The starting design is a 67-residue minibinder with three helices, modelled against a largely helical surface of bis(5'-nucleosyl)-tetraphosphatase (symmetrical) from a Tissierellia bacterium. All structures and binding effects here are inferred by computation, not observed in experiments.

Target sequence: MTIKEIDKLVKPILSKRKYDHSRRTAELAKQLAKTYGASQKKAVKAALLHDVGYFIGRSKKDRSLSHAGISARYAKRIGIKDKSVLSAIEWHTVGQPGLDTLGKIIFLADGIEPGRKFPMVDIIRRLAFKDLDAAILMFIQVSRTYLHQKGKRMSTHTIQMRDEIVKKRKLNGVR

Starting design: MEKEDIKQAVKGMLKFLKYPVNKGNRKLFLEEYKEFRLLPSVISPEFAEYFDKELKKFLKENGVKLN

Co-folded model of the target and the binder:
Amino acid sequence: MTIKEIDKLVKPILSKRKYDHSRRTAELAKQLAKTYGASQKKAVKAALLHDVGYFIGRSKKDRSLSHAGISARYAKRIGIKDKSVLSAIEWHTVGQPGLDTLGKIIFLADGIEPGRKFPMVDIIRRLAFKDLDAAILMFIQVSRTYLHQKGKRMSTHTIQMRDEIVKKRKLNGVR
Amino acid sequence: MEKEDIKQAVKGMLKFLKYPVNKGNRKLFLEEYKEFRLLPSVISPEFAEYFDKELKKFLKENGVKLN
């Protein structure tokens, strides 16, 4: 399934606001994929599909699924077979340990695309093109502080991904 | 990271820690402080050094002791 076909499918599903967000996410994800040697086409496809789950009908059983999980099921149903694309969609909100470069790109691009407005976002965008994992760490730090101020807890998946990145950097720094 | 980005990042990070620390929130503050320290330590020595300097100043200005 081509990018043009995916764009045509998701546009009527998404609200205008979410479609515009998905387009900004896709453009940033494409640029990051170029920088880090990941597939630009796969990055655009994952970004266009990542939020459709907000607007797809649910059964009672589906009420426990995140929008990201529903988006990944939709992507699979329309013929996306690439496991990296499906994983990037499924984990775009919370991340997970072991996420590949494409998944990290979608996680970060969703959080810092040009329509996002929060303190330090411009710093994170600049860092993203120099050091993807450092930008992810900075974004997770900002997100955790924001959630704390609202009395909310960060997902254990997000914490585990942060811990994995920190551990890797400490080992590399020792060398 | 450029020096100006380091300065702005540290300023932004300390902004989230500026609330008064009391008996009811001390544990949560210490957890958040530990999280804030992890980031500079794994990015660069310059970032870590600047963060530690500004954090010490910030804690003194806000009457917070870590130990």

Every residue mentioned with a number above 100 is the target's, and the rest are the binder's. In the binder's opening loop, M1 rests on L127 and M138 while E2 pairs with K130. Helix 1 sets D5 against R126, M13 against M120 and F16 against T145. Along helix 2, L28 and E32 meet H148, E35 forms salt bridges with R144 and R162, and F36 covers Q141 and T145. Further on, L39 and I43 lie over A134, L137 and M138, and V42 reaches R169 and K170. Helix 3 touches M138 through F47.

The first candidate is D5N/E35L/F47R, which in this binder is predicted to reduce binding sharply. It has no reliable pose, so only the old contacts offer clues. D5N and E35L remove the negative charges that face R126, R144 and R162, and F47R puts a positive charge beside the nonpolar M138. Any of these could suit this arginine-rich surface poorly. The starting design remains the working design.

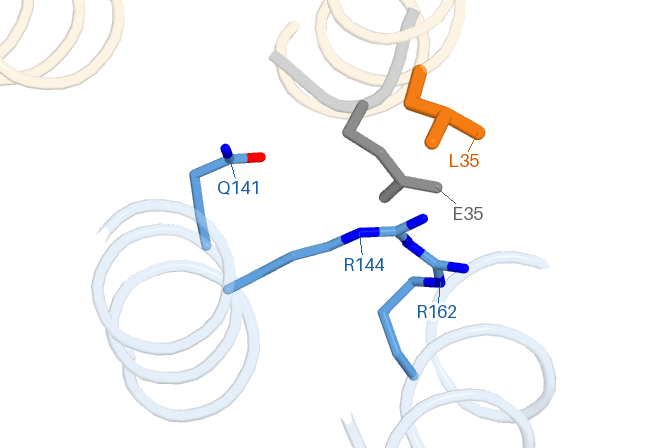
E35L laid onto the earlier design's pose, with the old side chain gray, the new one orange and target residues Q141, R144 and R162 blue. Each close-up shows one of several predicted models, with close polar atoms joined by dashes; the discussion ignores those that don't recur across predictions.

With V42L, the binder is expected to hold the target about as firmly as before. Valine lies against R169 and K170, whereas leucine lies against V166 and R169. The hydrogen bond to R169 comes from the backbone and survives. This looks like an even exchange of packing partners, and valine stays.

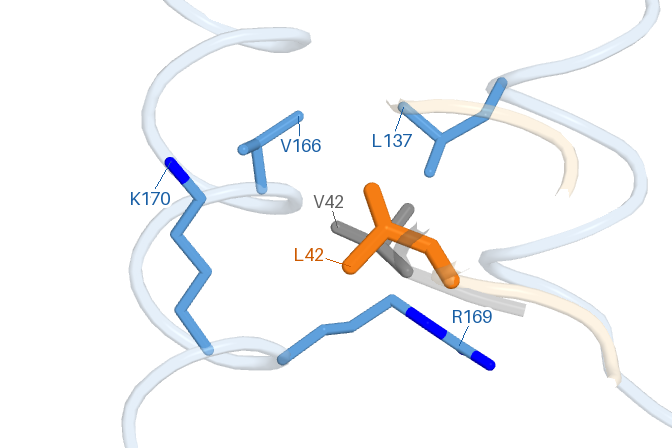
V42L beside target residues L137, V166, R169 and K170.

For L55A, the takeaway is that predicted binding improves. Neither leucine nor alanine makes a lasting target contact from this spot in helix 3, so the contacts do not explain the gain. Alanine favors helices and might help the binder's own fold settle. L55A enters the working design.

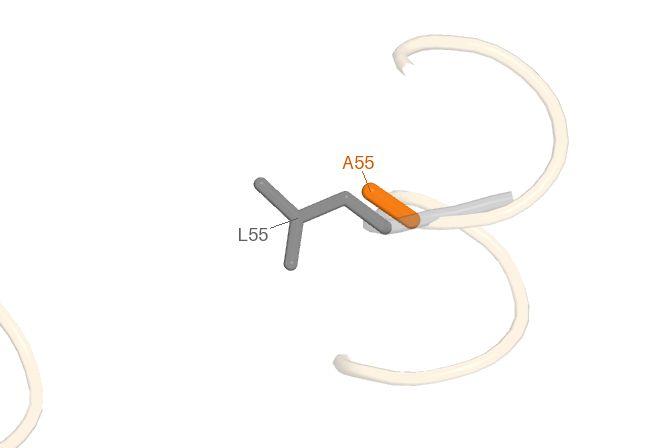
L55A, with no target residue near enough to be drawn.

With that working design as the baseline, M13V/E35Y/L38W greatly lowers predicted affinity. The original residues touch M120, the R144 and R162 pair, and V166, respectively, but the candidate cannot be placed with confidence. Valine is shorter than methionine and less suited to a helix, tyrosine lacks glutamate's charge, and tryptophan needs more room than leucine. This candidate alone cannot separate those effects, and it is dropped.

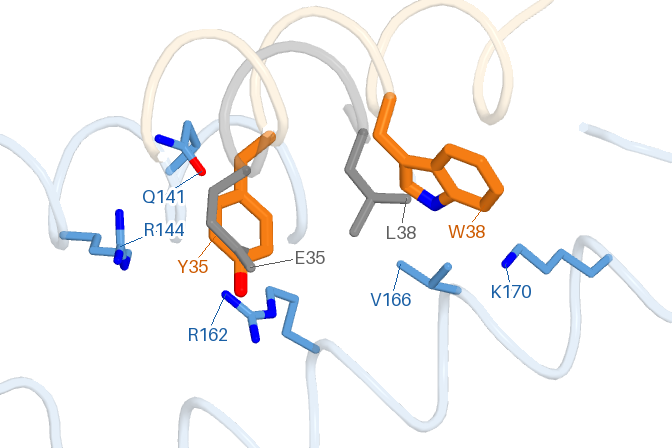
E35Y and L38W with target residues Q141, R144, R162, V166 and K170.

In the F36P variant, modelled recognition of the target is far poorer than in the working design. F36 presses on T145 from within helix 2, and no dependable pose emerges with proline there. Proline removes the aromatic ring and cannot donate a backbone hydrogen bond, so it may distort the helix that carries much of the interface. The change is discarded.

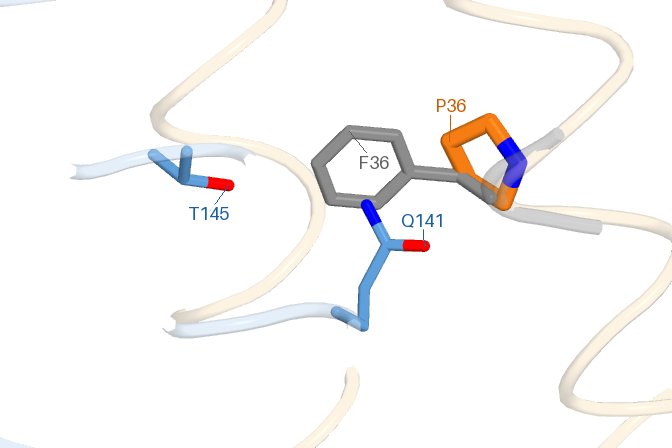
F36P near target residues Q141 and T145.

If Q8K is applied, computed binding stays roughly flat. Lysine keeps the contact that glutamine makes from helix 1 to I123, but brings a positive charge close to R126. Any repulsion seems to cost little, perhaps because the flexible tip can turn toward solvent. Q8 is retained.

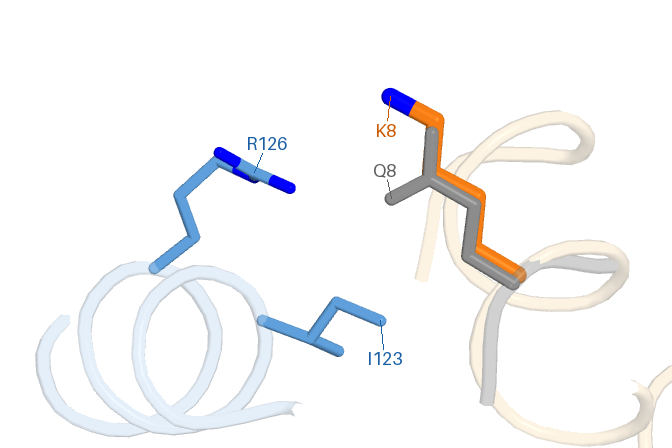
Q8K alongside target residues I123 and R126.

In this binder, M1V is predicted to reduce binding severely. Methionine extends from the opening loop to L127 and M138, while the valine candidate has no trustworthy placement. A short, branched side chain probably cannot span that nonpolar patch, so M1 stays.

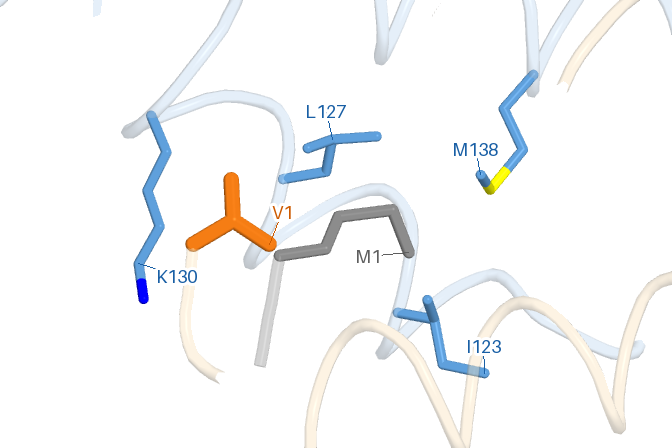
M1V with target residues I123, L127, K130 and M138.

With E35Y alone, the modelled binder holds the target about as firmly as the working design does. Tyrosine still leans on R144 but gives up the salt bridges to R144 and R162. Nearby E32 picks up a salt bridge to R144, which may compensate. The change is not kept, but it suggests that E35Y by itself does not account for the loss with M13V/E35Y/L38W.

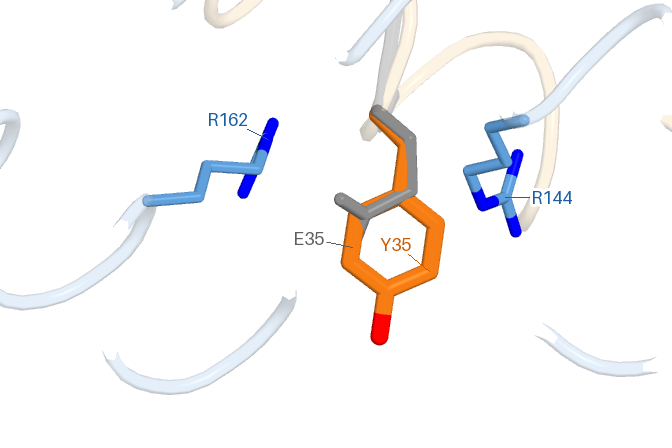
E35Y facing target residues R144 and R162.

The takeaway for L38E is that predicted binding holds steady. This helix 2 position trades nonpolar contact with V166 for a salt bridge to K170. At M138, meanwhile, I43 gains contact and F47 loses it. Position 38 apparently can use either a nonpolar or a charged neighbor, and the working design keeps leucine.

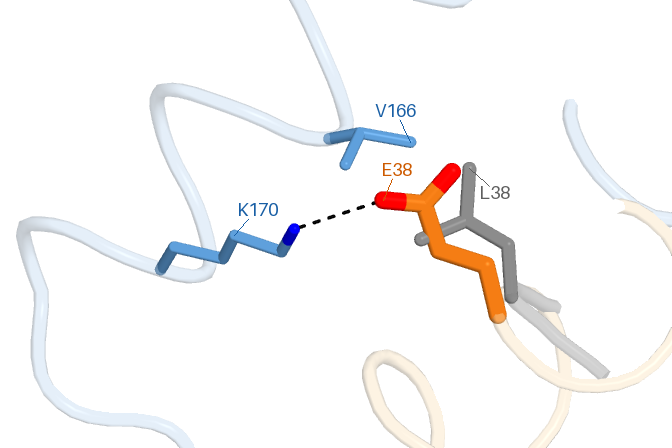
L38E beside target residues V166 and K170.

Relative to the working design, P20A/E32L/F36Y raises predicted affinity. Where phenylalanine simply rests on T145, tyrosine hydrogen-bonds to it and lies against Q141, a sensible match for these polar residues. L32 gives up glutamate's hydrogen bond to H148, while L28 gains packing there and M13 meets Q141. Position 20 has no stable target contact either way, though alanine may suit helix 1 better than proline. The credit cannot be divided, and all three changes carry forward.

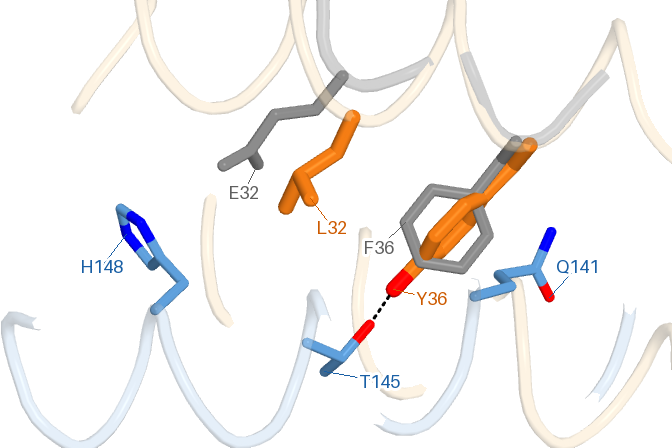
F36Y and E32L with target residues Q141, T145 and H148.

In the A20P/Y36F/A55L variant, computed recognition is much poorer than in the working design. These reversions leave E32L as the only difference from the start. F36 still touches Q141 but has no hydroxyl to bond with T145, and positions 20 and 55 remain without stable target contacts. Packing also shifts elsewhere, with D5 leaving I123 and V42 leaving K170. The result supports keeping A20, Y36 and A55 as a group, without singling out any one.

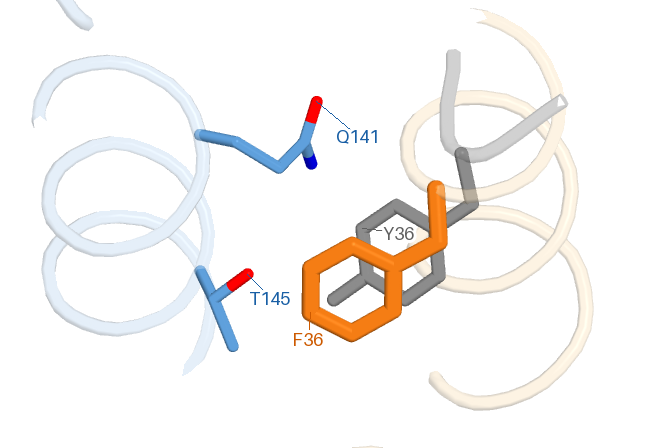
Y36F next to target residues Q141 and T145.

Apply A9L, and binding is expected to stay about level. Alanine in helix 1 only grazes M120, I123 and M138, and leucine settles against all of them. Q8 and F47 regain contacts too, but the salt bridge from E2 to K130 disappears, as does the contact of M13 with Q141. The gains and losses may cancel, and A9 remains.

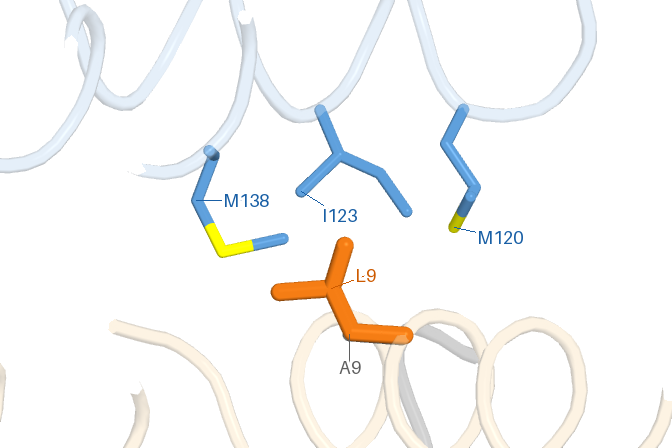
A9L among target residues M120, I123 and M138.

In this binder, E35T reduces predicted binding. Glutamate both lies along R144 and pairs with its charge, whereas threonine touches Q141 instead. Tyrosine, tolerated earlier, keeps the packing on R144, so reach may matter here as well as charge. The backgrounds differ, however: E32 has become leucine and can no longer supply a substitute salt bridge. E35 is kept.

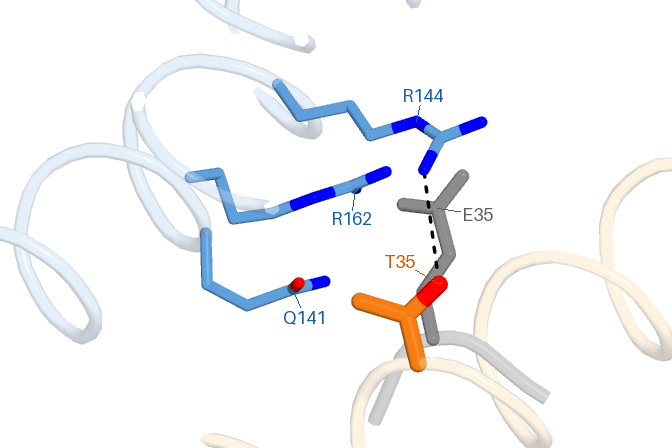
E35T with target residues Q141, R144 and R162.

With F16S, the binder's computed hold on the target is about as firm as before. The phenylalanine ring in helix 1 sits against T145, which serine hardly reaches. That contact appears to contribute little in the current arrangement, but removing it brings no benefit, so F16 stays.

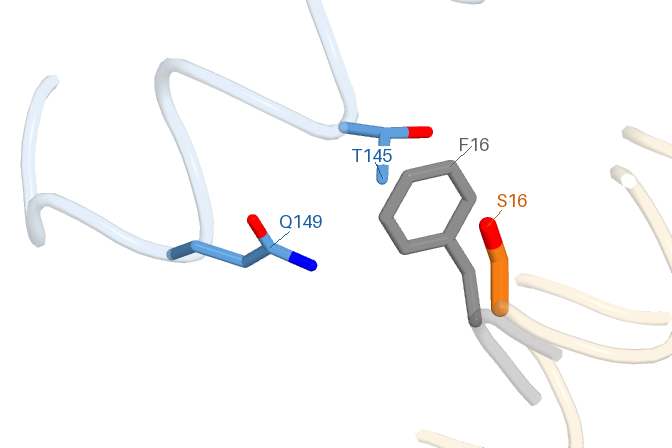
F16S near target residues T145 and Q149.

For M1L, the takeaway is that modelled binding deteriorates. Leucine keeps L127 but misses M138, and the neighboring E2 loses its salt bridge to K130. Helix 1 also rearranges its contacts around M120 and I123. Together with M1V, this suggests that nonpolar character is not enough and that methionine's long, unbranched shape matters. The change is set aside.

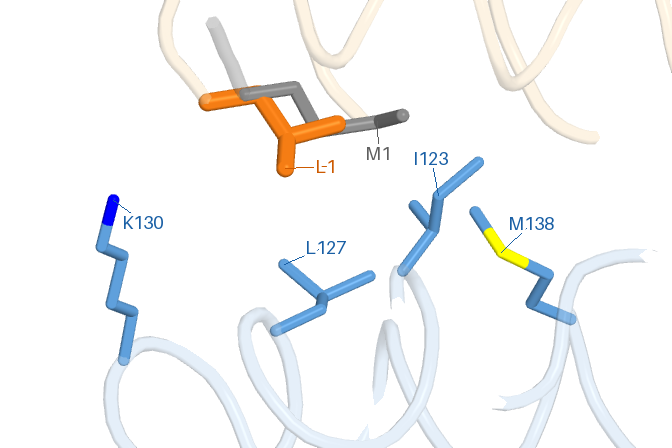
M1L beside target residues I123, L127, K130 and M138.

Taking the working design as the baseline, G12I greatly raises predicted affinity. Glycine has no side chain and makes no lasting target contact, while isoleucine reaches from helix 1 onto P119 and M120 in a target loop. F16 also gains P119 and Y146, and Q8 returns to I123, although M13 leaves Q141. Covering this nonpolar loop is the likely benefit, and replacing glycine may steady the helix too. G12I joins the working design.

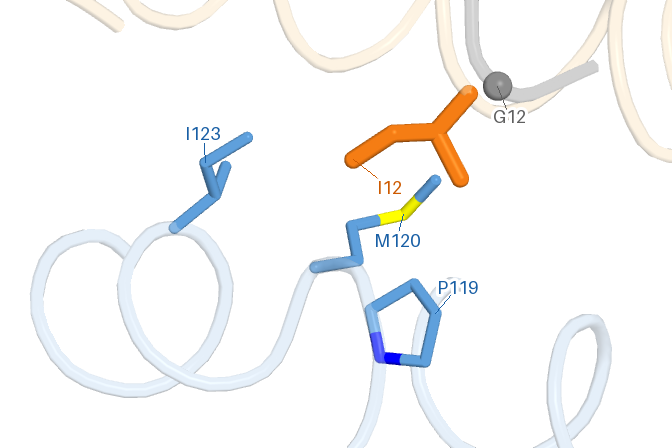
G12I with target residues P119, M120 and I123.

In the E2R/L28Q/L39D variant, predicted recognition is far poorer than in the working design. R2 loses the pairing with K130 and lies against the similarly charged R126. Q28 stays on H148 and adds a hydrogen bond. D39 gives up leucine's contacts with L137, M138 and Q141, plausibly because a charge is costly to bury there. F16 also slips off P119 and Y146. E2R and L39D are the likelier causes, though neither is tested alone, and none of these changes is kept.

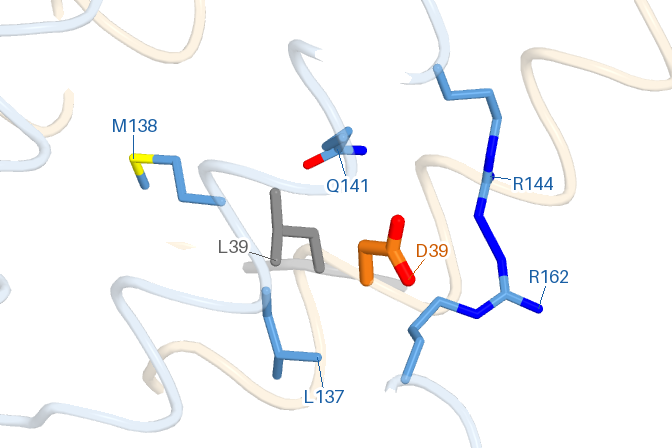
L39D with target residues L137, M138, Q141, R144 and R162.

The best design overall carries G12I/P20A/E32L/F36Y/L55A. It is predicted to bind far better than the start, and its interface is modelled with confidence.

Final design: MEKEDIKQAVKIMLKFLKYAVNKGNRKLFLELYKEYRLLPSVISPEFAEYFDKEAKKFLKENGVKLN

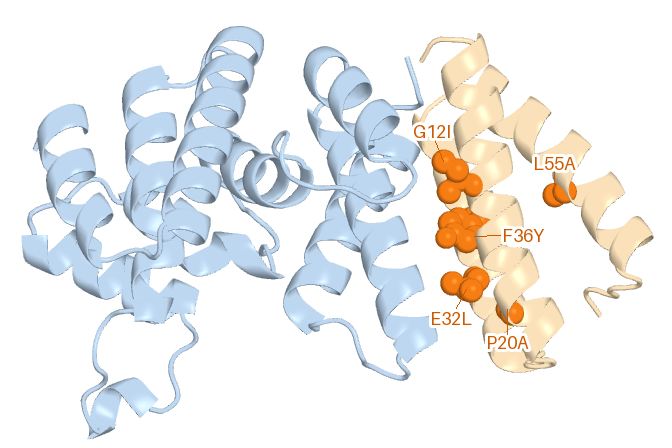
The whole final complex, with the target pale blue, the binder pale orange and the side chains that differ from the start shown as orange spheres.

Against this target, the predictions favor nonpolar side chains over the patch around M138 and the nearby loop. That means a long, flexible methionine at binder position 1, a substantial nonpolar residue such as isoleucine at 12 for P119 and M120, and L39 and I43 over A134, L137 and M138. Acidic residues at 2, 5 and 35 complement K130, R126 and R144, although tyrosine is tolerated at 35 when E32 is present. Tyrosine at 36 fits Q141 and T145, with the caveat that its benefit appears only alongside A20 and L32. Away from the interface, alanine is favored at 55. Positions 8, 9, 16, 38 and 42 accept the single changes tried with little predicted effect.

The predictions argue against branched replacements for M1, a short residue such as threonine at 35, and proline within helix 2. On the less direct evidence of combined changes, they also discourage removing or reversing the charges that face the target's basic residues, and placing charged side chains on the nonpolar surface around M138.